Biochemist: How does a small helical binder grip a surface where exposed aromatic rings lie among polar and charged groups? Covering the rings is favorable, but each polar group stripped of water needs a new partner. Our target is a YbjN domain-containing protein from Candidatus Phosphoribacter hodrii.

The target sequence is MGFFNNAKLEPTPELAPLTKERIKATLEASSWSYHVDSDGDIGSGWDHGVIWFFTYGNQAEILQVRGIWDGKLSPDDLPQALDVVNEWNCDRLFPKVYARINDEGQLRVISEHTLDYEHGLTDEQLNLHVNTGIATSCQLWERLNEAFPEAAAAAAAE

The starting 66-residue minibinder is RYSLKEAKEKTHKIYAEQLLKALEEGDEEGIRSLIRQWAEFLYAVDGIDDEEEIYEIIEEQLKKYQ

The predicted pose of the binder on its target:
Amino acid sequence: MGFFNNAKLEPTPELAPLTKERIKATLEASSWSYHVDSDGDIGSGWDHGVIWFFTYGNQAEILQVRGIWDGKLSPDDLPQALDVVNEWNCDRLFPKVYARINDEGQLRVISEHTLDYEHGLTDEQLNLHVNTGIATSCQLWERLNEAFPEAAAAAAAE
Amino acid sequence: RYSLKEAKEKTHKIYAEQLLKALEEGDEEGIRSLIRQWAEFLYAVDGIDDEEEIYEIIEEQLKKYQ
Repeated sequence: MGFFNNAKLEPTPELAPLTKERIKATLEASSWSYHVDSDGDIGSGWDHGVIWFFTYGNQAEILQVRGIWDGKLSPDDLPQALDVVNEWNCDRLFPKVYARINDEGQLRVISEHTLDYEHGLTDEQLNLHVNTGIATSCQLWERLNEAFPEAAAAAAAE
Repeated sequence: RYSLKEAKEKTHKIYAEQLLKALEEGDEEGIRSLIRQWAEFLYAVDGIDDEEEIYEIIEEQLKKYQ
């Protein structure tokens, strides 16, 4: 009977390429509903915003969990929005947050949690990273609702 | 549509389950990585950066899901 490291006999989880099918499977495993639009983009609706799950890179190896806050601000709100965004970015490791004026003239606040899986990832890693991107987007939206209560109320009424 | 509370509860559960598995397997690198990621999550979501508070939350969650 040879010596074995019994506590470490379980295999290391395998790294596999990121795919949209794995993202959808992860959402299903978490019991989060989602939709796939005509471009193949995966989206999910939350109380105060929408979360998109994009893939980028030549091999679709980059995940971006993008949160779009429901609030629609005036360009006049830009100085206050930048203060809120800057404070978040100073106080948090992720996600990246920014405010920009869209083609409709609305100032919108966007969060992006972006991860590079050049060498693949385990299902456990994907599960954590997807859910972390979701939860942090939702927390940001609570901060934004507090900072812009009129915009939050207008969005809720829609 | 889903709430912040639901998202946070799911994420804590995932961290707890994975950390319990790593502890059971004796996966020292996995344990360190999961604790670091969970701490980063607590900072990102709740602004918590106090090490003692972080470990208290982690211990509470582990008890809940063991």

Structural biologist: All structures here are predictions, and the binding outcomes are computed from them, not measured. The binder's opening loop lies against target W32 and W46, while its two helices cover a helical face and the loop around target R92. This design is our first reference.

Biochemist: What does the first trial, R1S with E25D, do?

Structural biologist: Binder R1 contacts target W46 and D47 and forms a salt bridge with D70, while binder E25 sits near the like-charged target E10. Predicted binding is greatly reduced, with no reliable placement of the binder. Serine cannot reach as arginine does, but either replacement could be responsible.

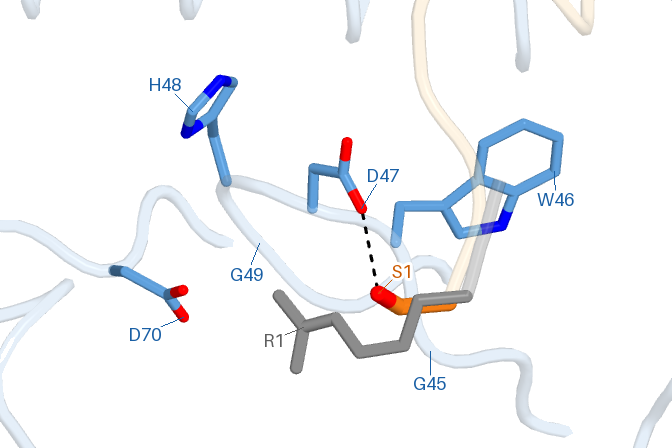
R1S near target W46, D47 and D70, with the old side chain gray, the new one orange and target residues blue. Dashes in these pictures mark polar contacts in a single prediction; only those that persist from model to model count as bonds in the text.

Biochemist: How about Y2R, L4M and K10T?

Structural biologist: Binder Y2 rests against target W32 and W46 and hydrogen-bonds to S31 and S33. Binder L4 touches target C138, Q139 and E142, and binder K10 meets target S30 and W32. The set is expected to hurt badly. The docking becomes uncertain, perhaps because a charge replaces the ring beside the tryptophans.

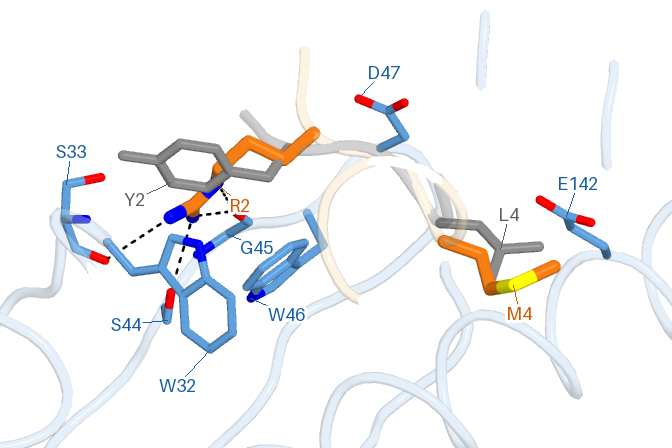
Y2R and L4M with target W32, W46 and E142.

Biochemist: And T11N with G26W?

Structural biologist: Binder T11 hydrogen-bonds to the backbone of target N131, while binder G26 is a loop residue without lasting contact. This variant is far less likely to bind, by the model, and has no trustworthy arrangement. Losing threonine's methyl or glycine's flexibility might explain it.

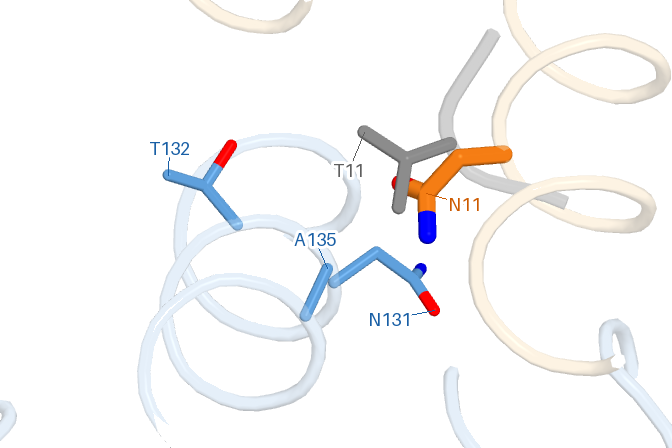
T11N beside target N131, T132 and A135.

Biochemist: What happens with A44K and V45T in the second helix?

Structural biologist: Binder A44 touches target F94 and bonds through its backbone to R92, and binder V45 lies against target A135, T136 and Q139. The pair is predicted to be very harmful, leaving the complex ill-defined. Lysine may repel target R92, and threonine makes a nonpolar contact more polar.

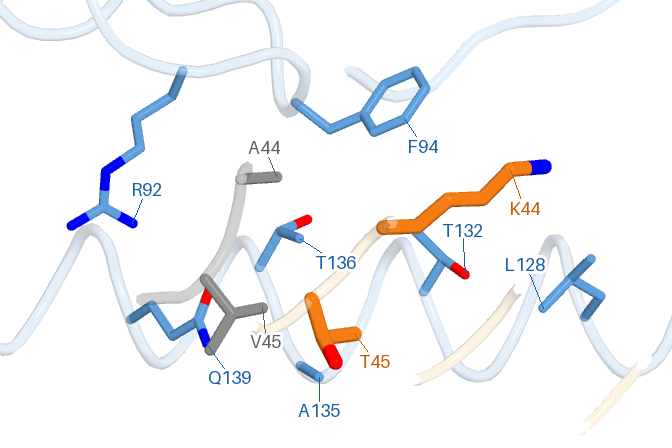
A44K and V45T near target R92, F94 and T136.

Biochemist: What about K10Q with D46E?

Structural biologist: Binder K10 touches target W32 and bonds to the backbone of S30, while binder D46 only grazes target R92 and Q139. The modelled interaction gets much stronger, making this the reference. Q10 keeps the tryptophan contact and hydrogen-bonds to target S30, and binder K8 gains a bond to target Q139. E46 has no lasting contact, so I suspect the neutral amide matters more, though it is not tested alone.

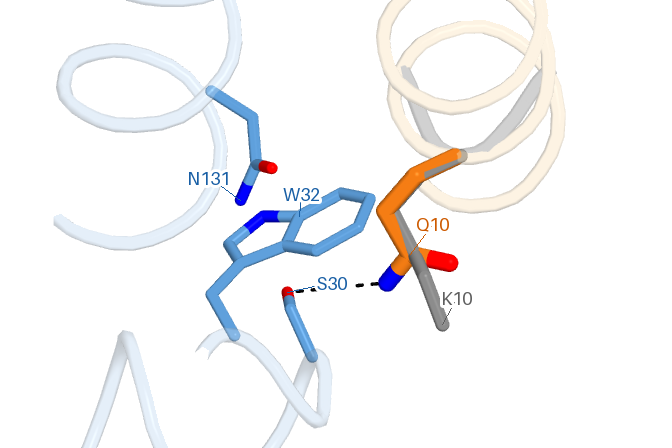
K10Q with target S30, W32 and N131.

Biochemist: How do Y2L, Y43M and V45A compare with that?

Structural biologist: Binder Y2 lies against the target tryptophans, binder Y43 bonds to the backbone of target D91, and binder V45 touches target T136 and Q139. Predicted binding is sharply reduced. L2 still meets the tryptophans but loses the bonds to target S31 and S33, M43 merely brushes target R92, and A45 retains only target T136. Nonpolar contact alone seems insufficient.

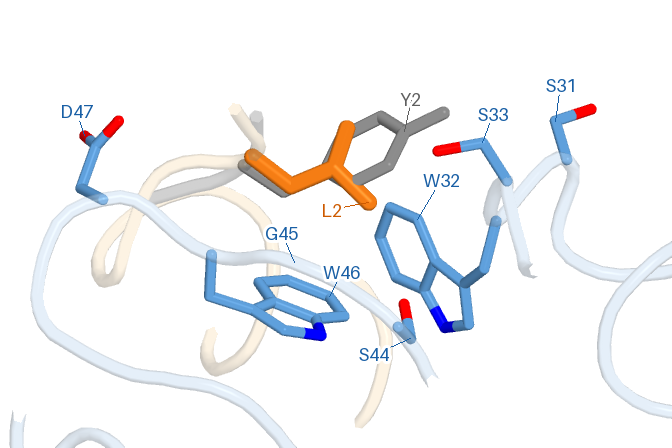
Y2L among target S31, W32, S33 and W46.

Biochemist: And K5E, Q10K and I14L?

Structural biologist: Binder K5 has no regular partner, binder Q10 bonds to target S30, and binder I14 touches target N127, L128 and N131. The modelled interaction gets much weaker. E5 stays free, K10 lacks the S30 bond, and L14 loses target L128. This fits a preference for glutamine at 10, although leucine's different branching may also matter.

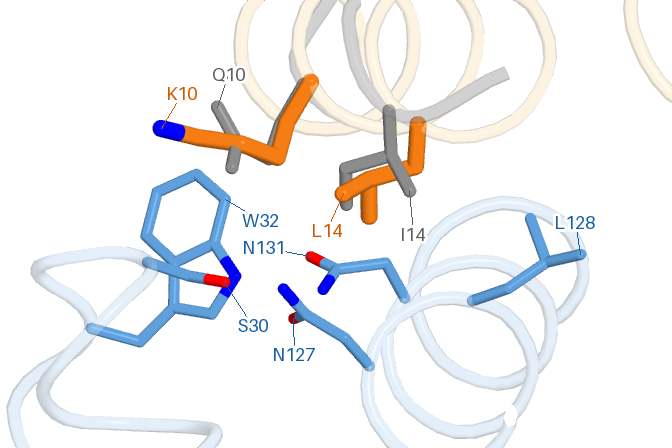
Q10K and I14L with target S30, W32, L128 and N131.

Biochemist: What comes of Y2M with A44L?

Structural biologist: Binder Y2 hydrogen-bonds to target S31 and S33, and the backbone of binder A44 to target R92. These replacements are expected to hurt greatly. M2 still covers the tryptophans and L44 touches target L93 and F94, but those bonds vanish, as does the one from binder Y43 to target D91. Added nonpolar surface apparently fails to compensate.

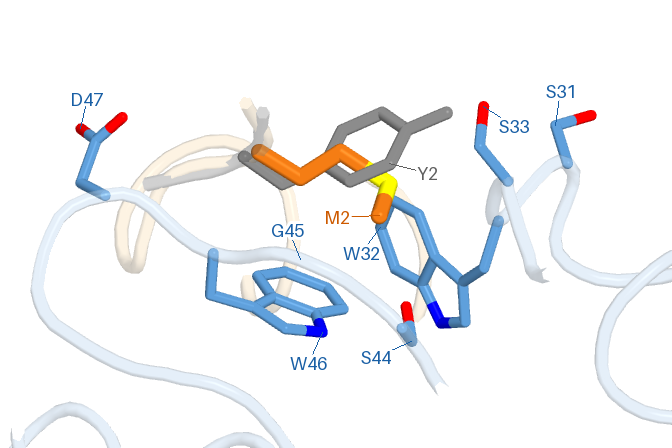
Y2M beside target W32, S33 and W46.

Biochemist: What about Y2I with S3T?

Structural biologist: Binder Y2 makes its ring contacts and hydrogen bonds, while binder S3 only skims target W46 and D47. The result is much less likely to bind, by the model, and cannot be placed reliably. Adjacent beta-branched residues may distort the loop, besides removing the ring.

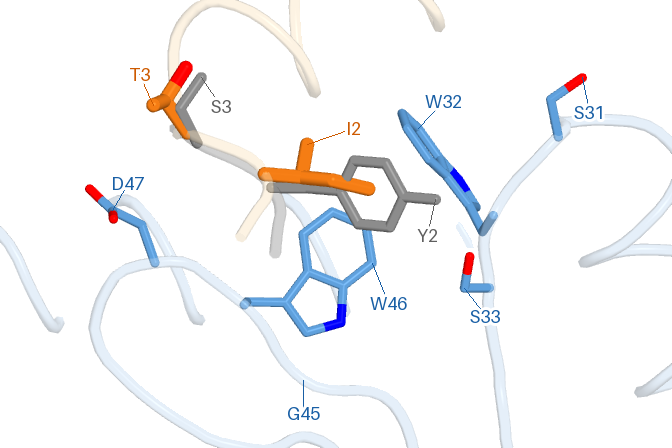
Y2I and S3T near target W32, W46 and D47.

Biochemist: How does the trial with R1Y, E6M and E40V fare?

Structural biologist: Binder R1 pairs with target D70, binder E6 touches target W32, and binder E40 touches target L93. The combination is predicted to be very harmful. Y1 lies along target G45 to D47 without the salt bridge, M6 stays on W32, and V40 meets L128 instead. Binder Y2, K8 and Q10 lose or exchange hydrogen bonds, suggesting that the binder shifts.

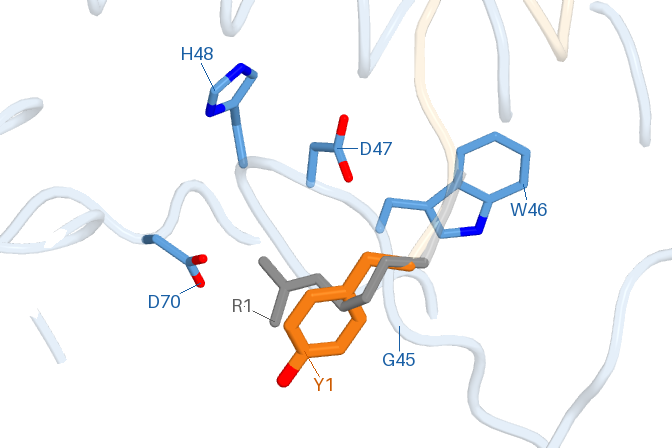
R1Y with target G45, W46, D47 and D70.

Biochemist: And R1Q, Y15F and E46D?

Structural biologist: Binder R1 has its salt bridge to target D70, binder Y15 touches target L128, and binder E46 has no lasting partner. Predicted binding is improved, and this becomes the reference. Q1 stays against target W46 and D47 without the bridge, which is therefore dispensable here, and D46 just grazes target Q139. Binder F15 and T11 both gain contact with target T132, so removing the hydroxyl may let the helix sit closer.

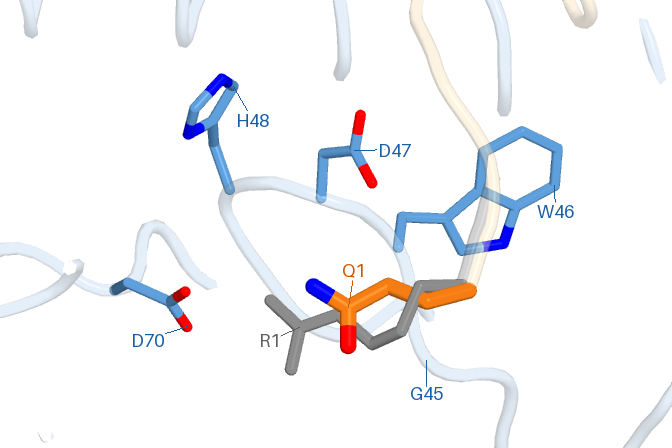
R1Q near target W46, D47 and D70.

Biochemist: What do Q1E, L4E and E40D do?

Structural biologist: Binder Q1 borders target D47, binder L4 touches target C138, Q139 and E142, and binder E40 meets target L93. The modelled interaction gets far weaker, with no dependable docking. The new carboxylates at 1 and 4 would face acidic target residues, so repulsion is plausible.

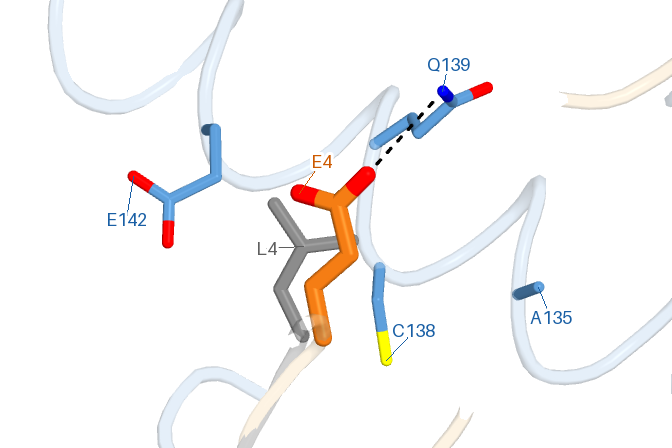
L4E beside target C138, Q139 and E142.

Biochemist: How about Y2E with F41L?

Structural biologist: Binder Y2 sits at the target tryptophans, and binder F41 covers target T132, A135 and T136. Predicted binding is heavily reduced, and the binder's position is unresolved. Both aromatic contacts go at once, so their shares cannot be separated.

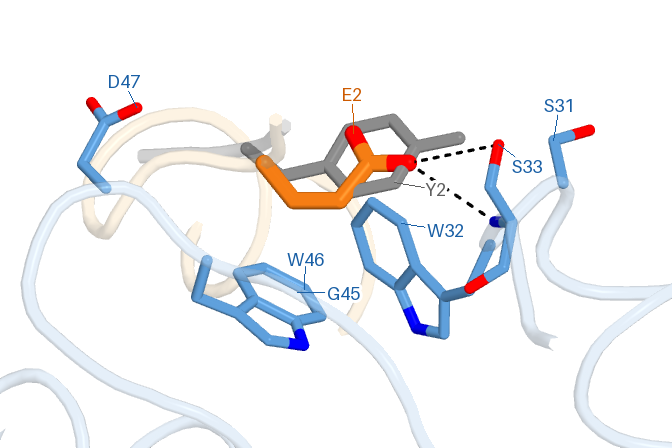
Y2E with target W32, W46 and D47.

Biochemist: And A7N with K21H?

Structural biologist: Binder A7 nestles against target W46 and A135, and binder K21 forms a salt bridge with target E124. The pair is expected to hurt severely. N7 reaches more residues and bonds to target N131, but binder Q10 and T11 lose their hydrogen bonds, and H21 has no steady partner. The larger side chain at 7 may wedge the helix out of place.

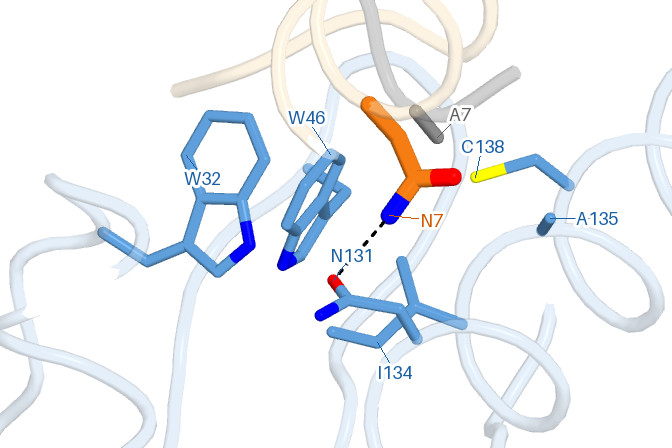
A7N among target W46, N131, I134 and A135.

Biochemist: What happens with E6Y and Q18L?

Structural biologist: Binder E6 touches target W32, while binder Q18 touches target L128 and bonds to the backbone of E124. By the model, this design is far less likely to bind. Y6 keeps W32, but L18 retains only contact with E124, and binder K21 loses its salt bridge. The amide probably helps secure this end of the helix.

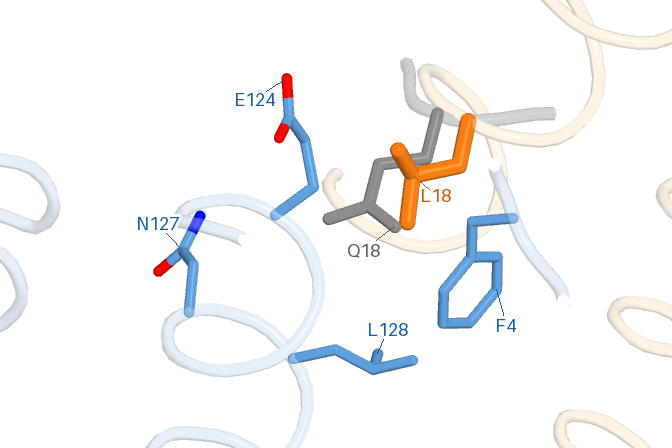
Q18L near target E124, N127 and L128.

Biochemist: What about A44E with G47E?

Structural biologist: Binder A44 bonds through its backbone to target R92, and binder G47 makes no lasting contact. Together they are predicted to be helpful, giving a new reference. E44 keeps that bond, lies against target R92, F94 and T136, and hydrogen-bonds to the backbone of L93 and F94. E47 forms salt bridges with target R92 and R143. Carboxylates plausibly suit these backbone donors and positive charges, though neither replacement is tested alone.

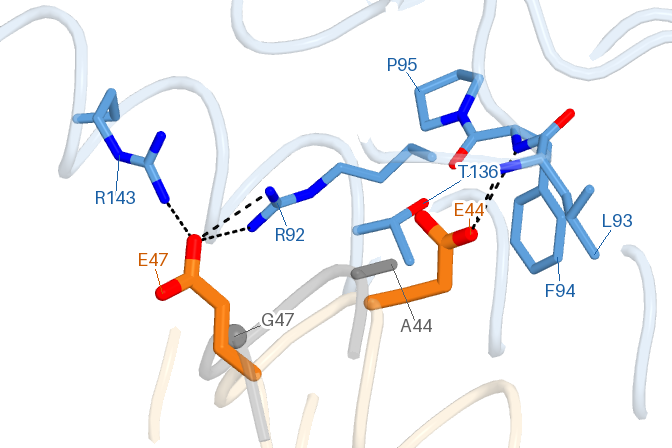
A44E and G47E with target R92, L93, F94 and R143.

Biochemist: Which design is best overall, and what does this target want?

Structural biologist: That last reference, carrying R1Q, K10Q, Y15F, A44E and G47E, is predicted to bind far better than the start.

Its sequence is QYSLKEAKEQTHKIFAEQLLKALEEGDEEGIRSLIRQWAEFLYEVDEIDDEEEIYEIIEEQLKKYQ

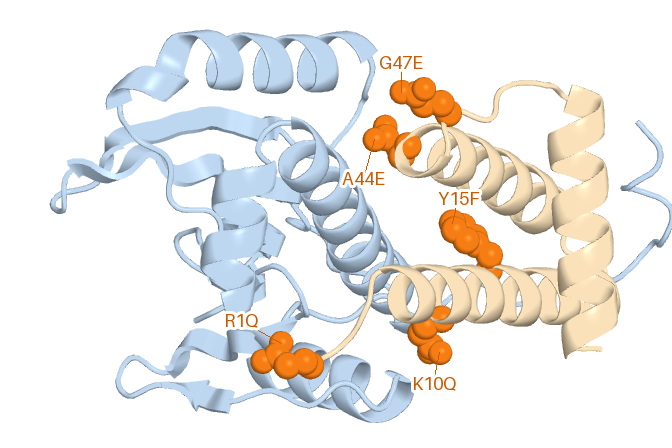
The final complex, with the target pale blue, the binder pale orange and side chains that differ from the start as orange spheres.

Structural biologist: The predictions favor tyrosine at binder position 2, combining a ring against target W32 and W46 with hydrogen bonding. Along the first helix they favor nonpolar L4, I14 and F15, a small A7, polar Q10, T11 and Q18, and a positive K21 facing target E124. Further along the binder, they favor F41 and V45 against target T136, and glutamates at 44 and 47 toward the R92 loop and R143.

They disfavor acids near target D47 and E142, lysine near target R92, extra bulk at binder position 7, and trading hydrogen bonds for nonpolar contact. Because every trial combines replacements, each single-position preference remains an inference.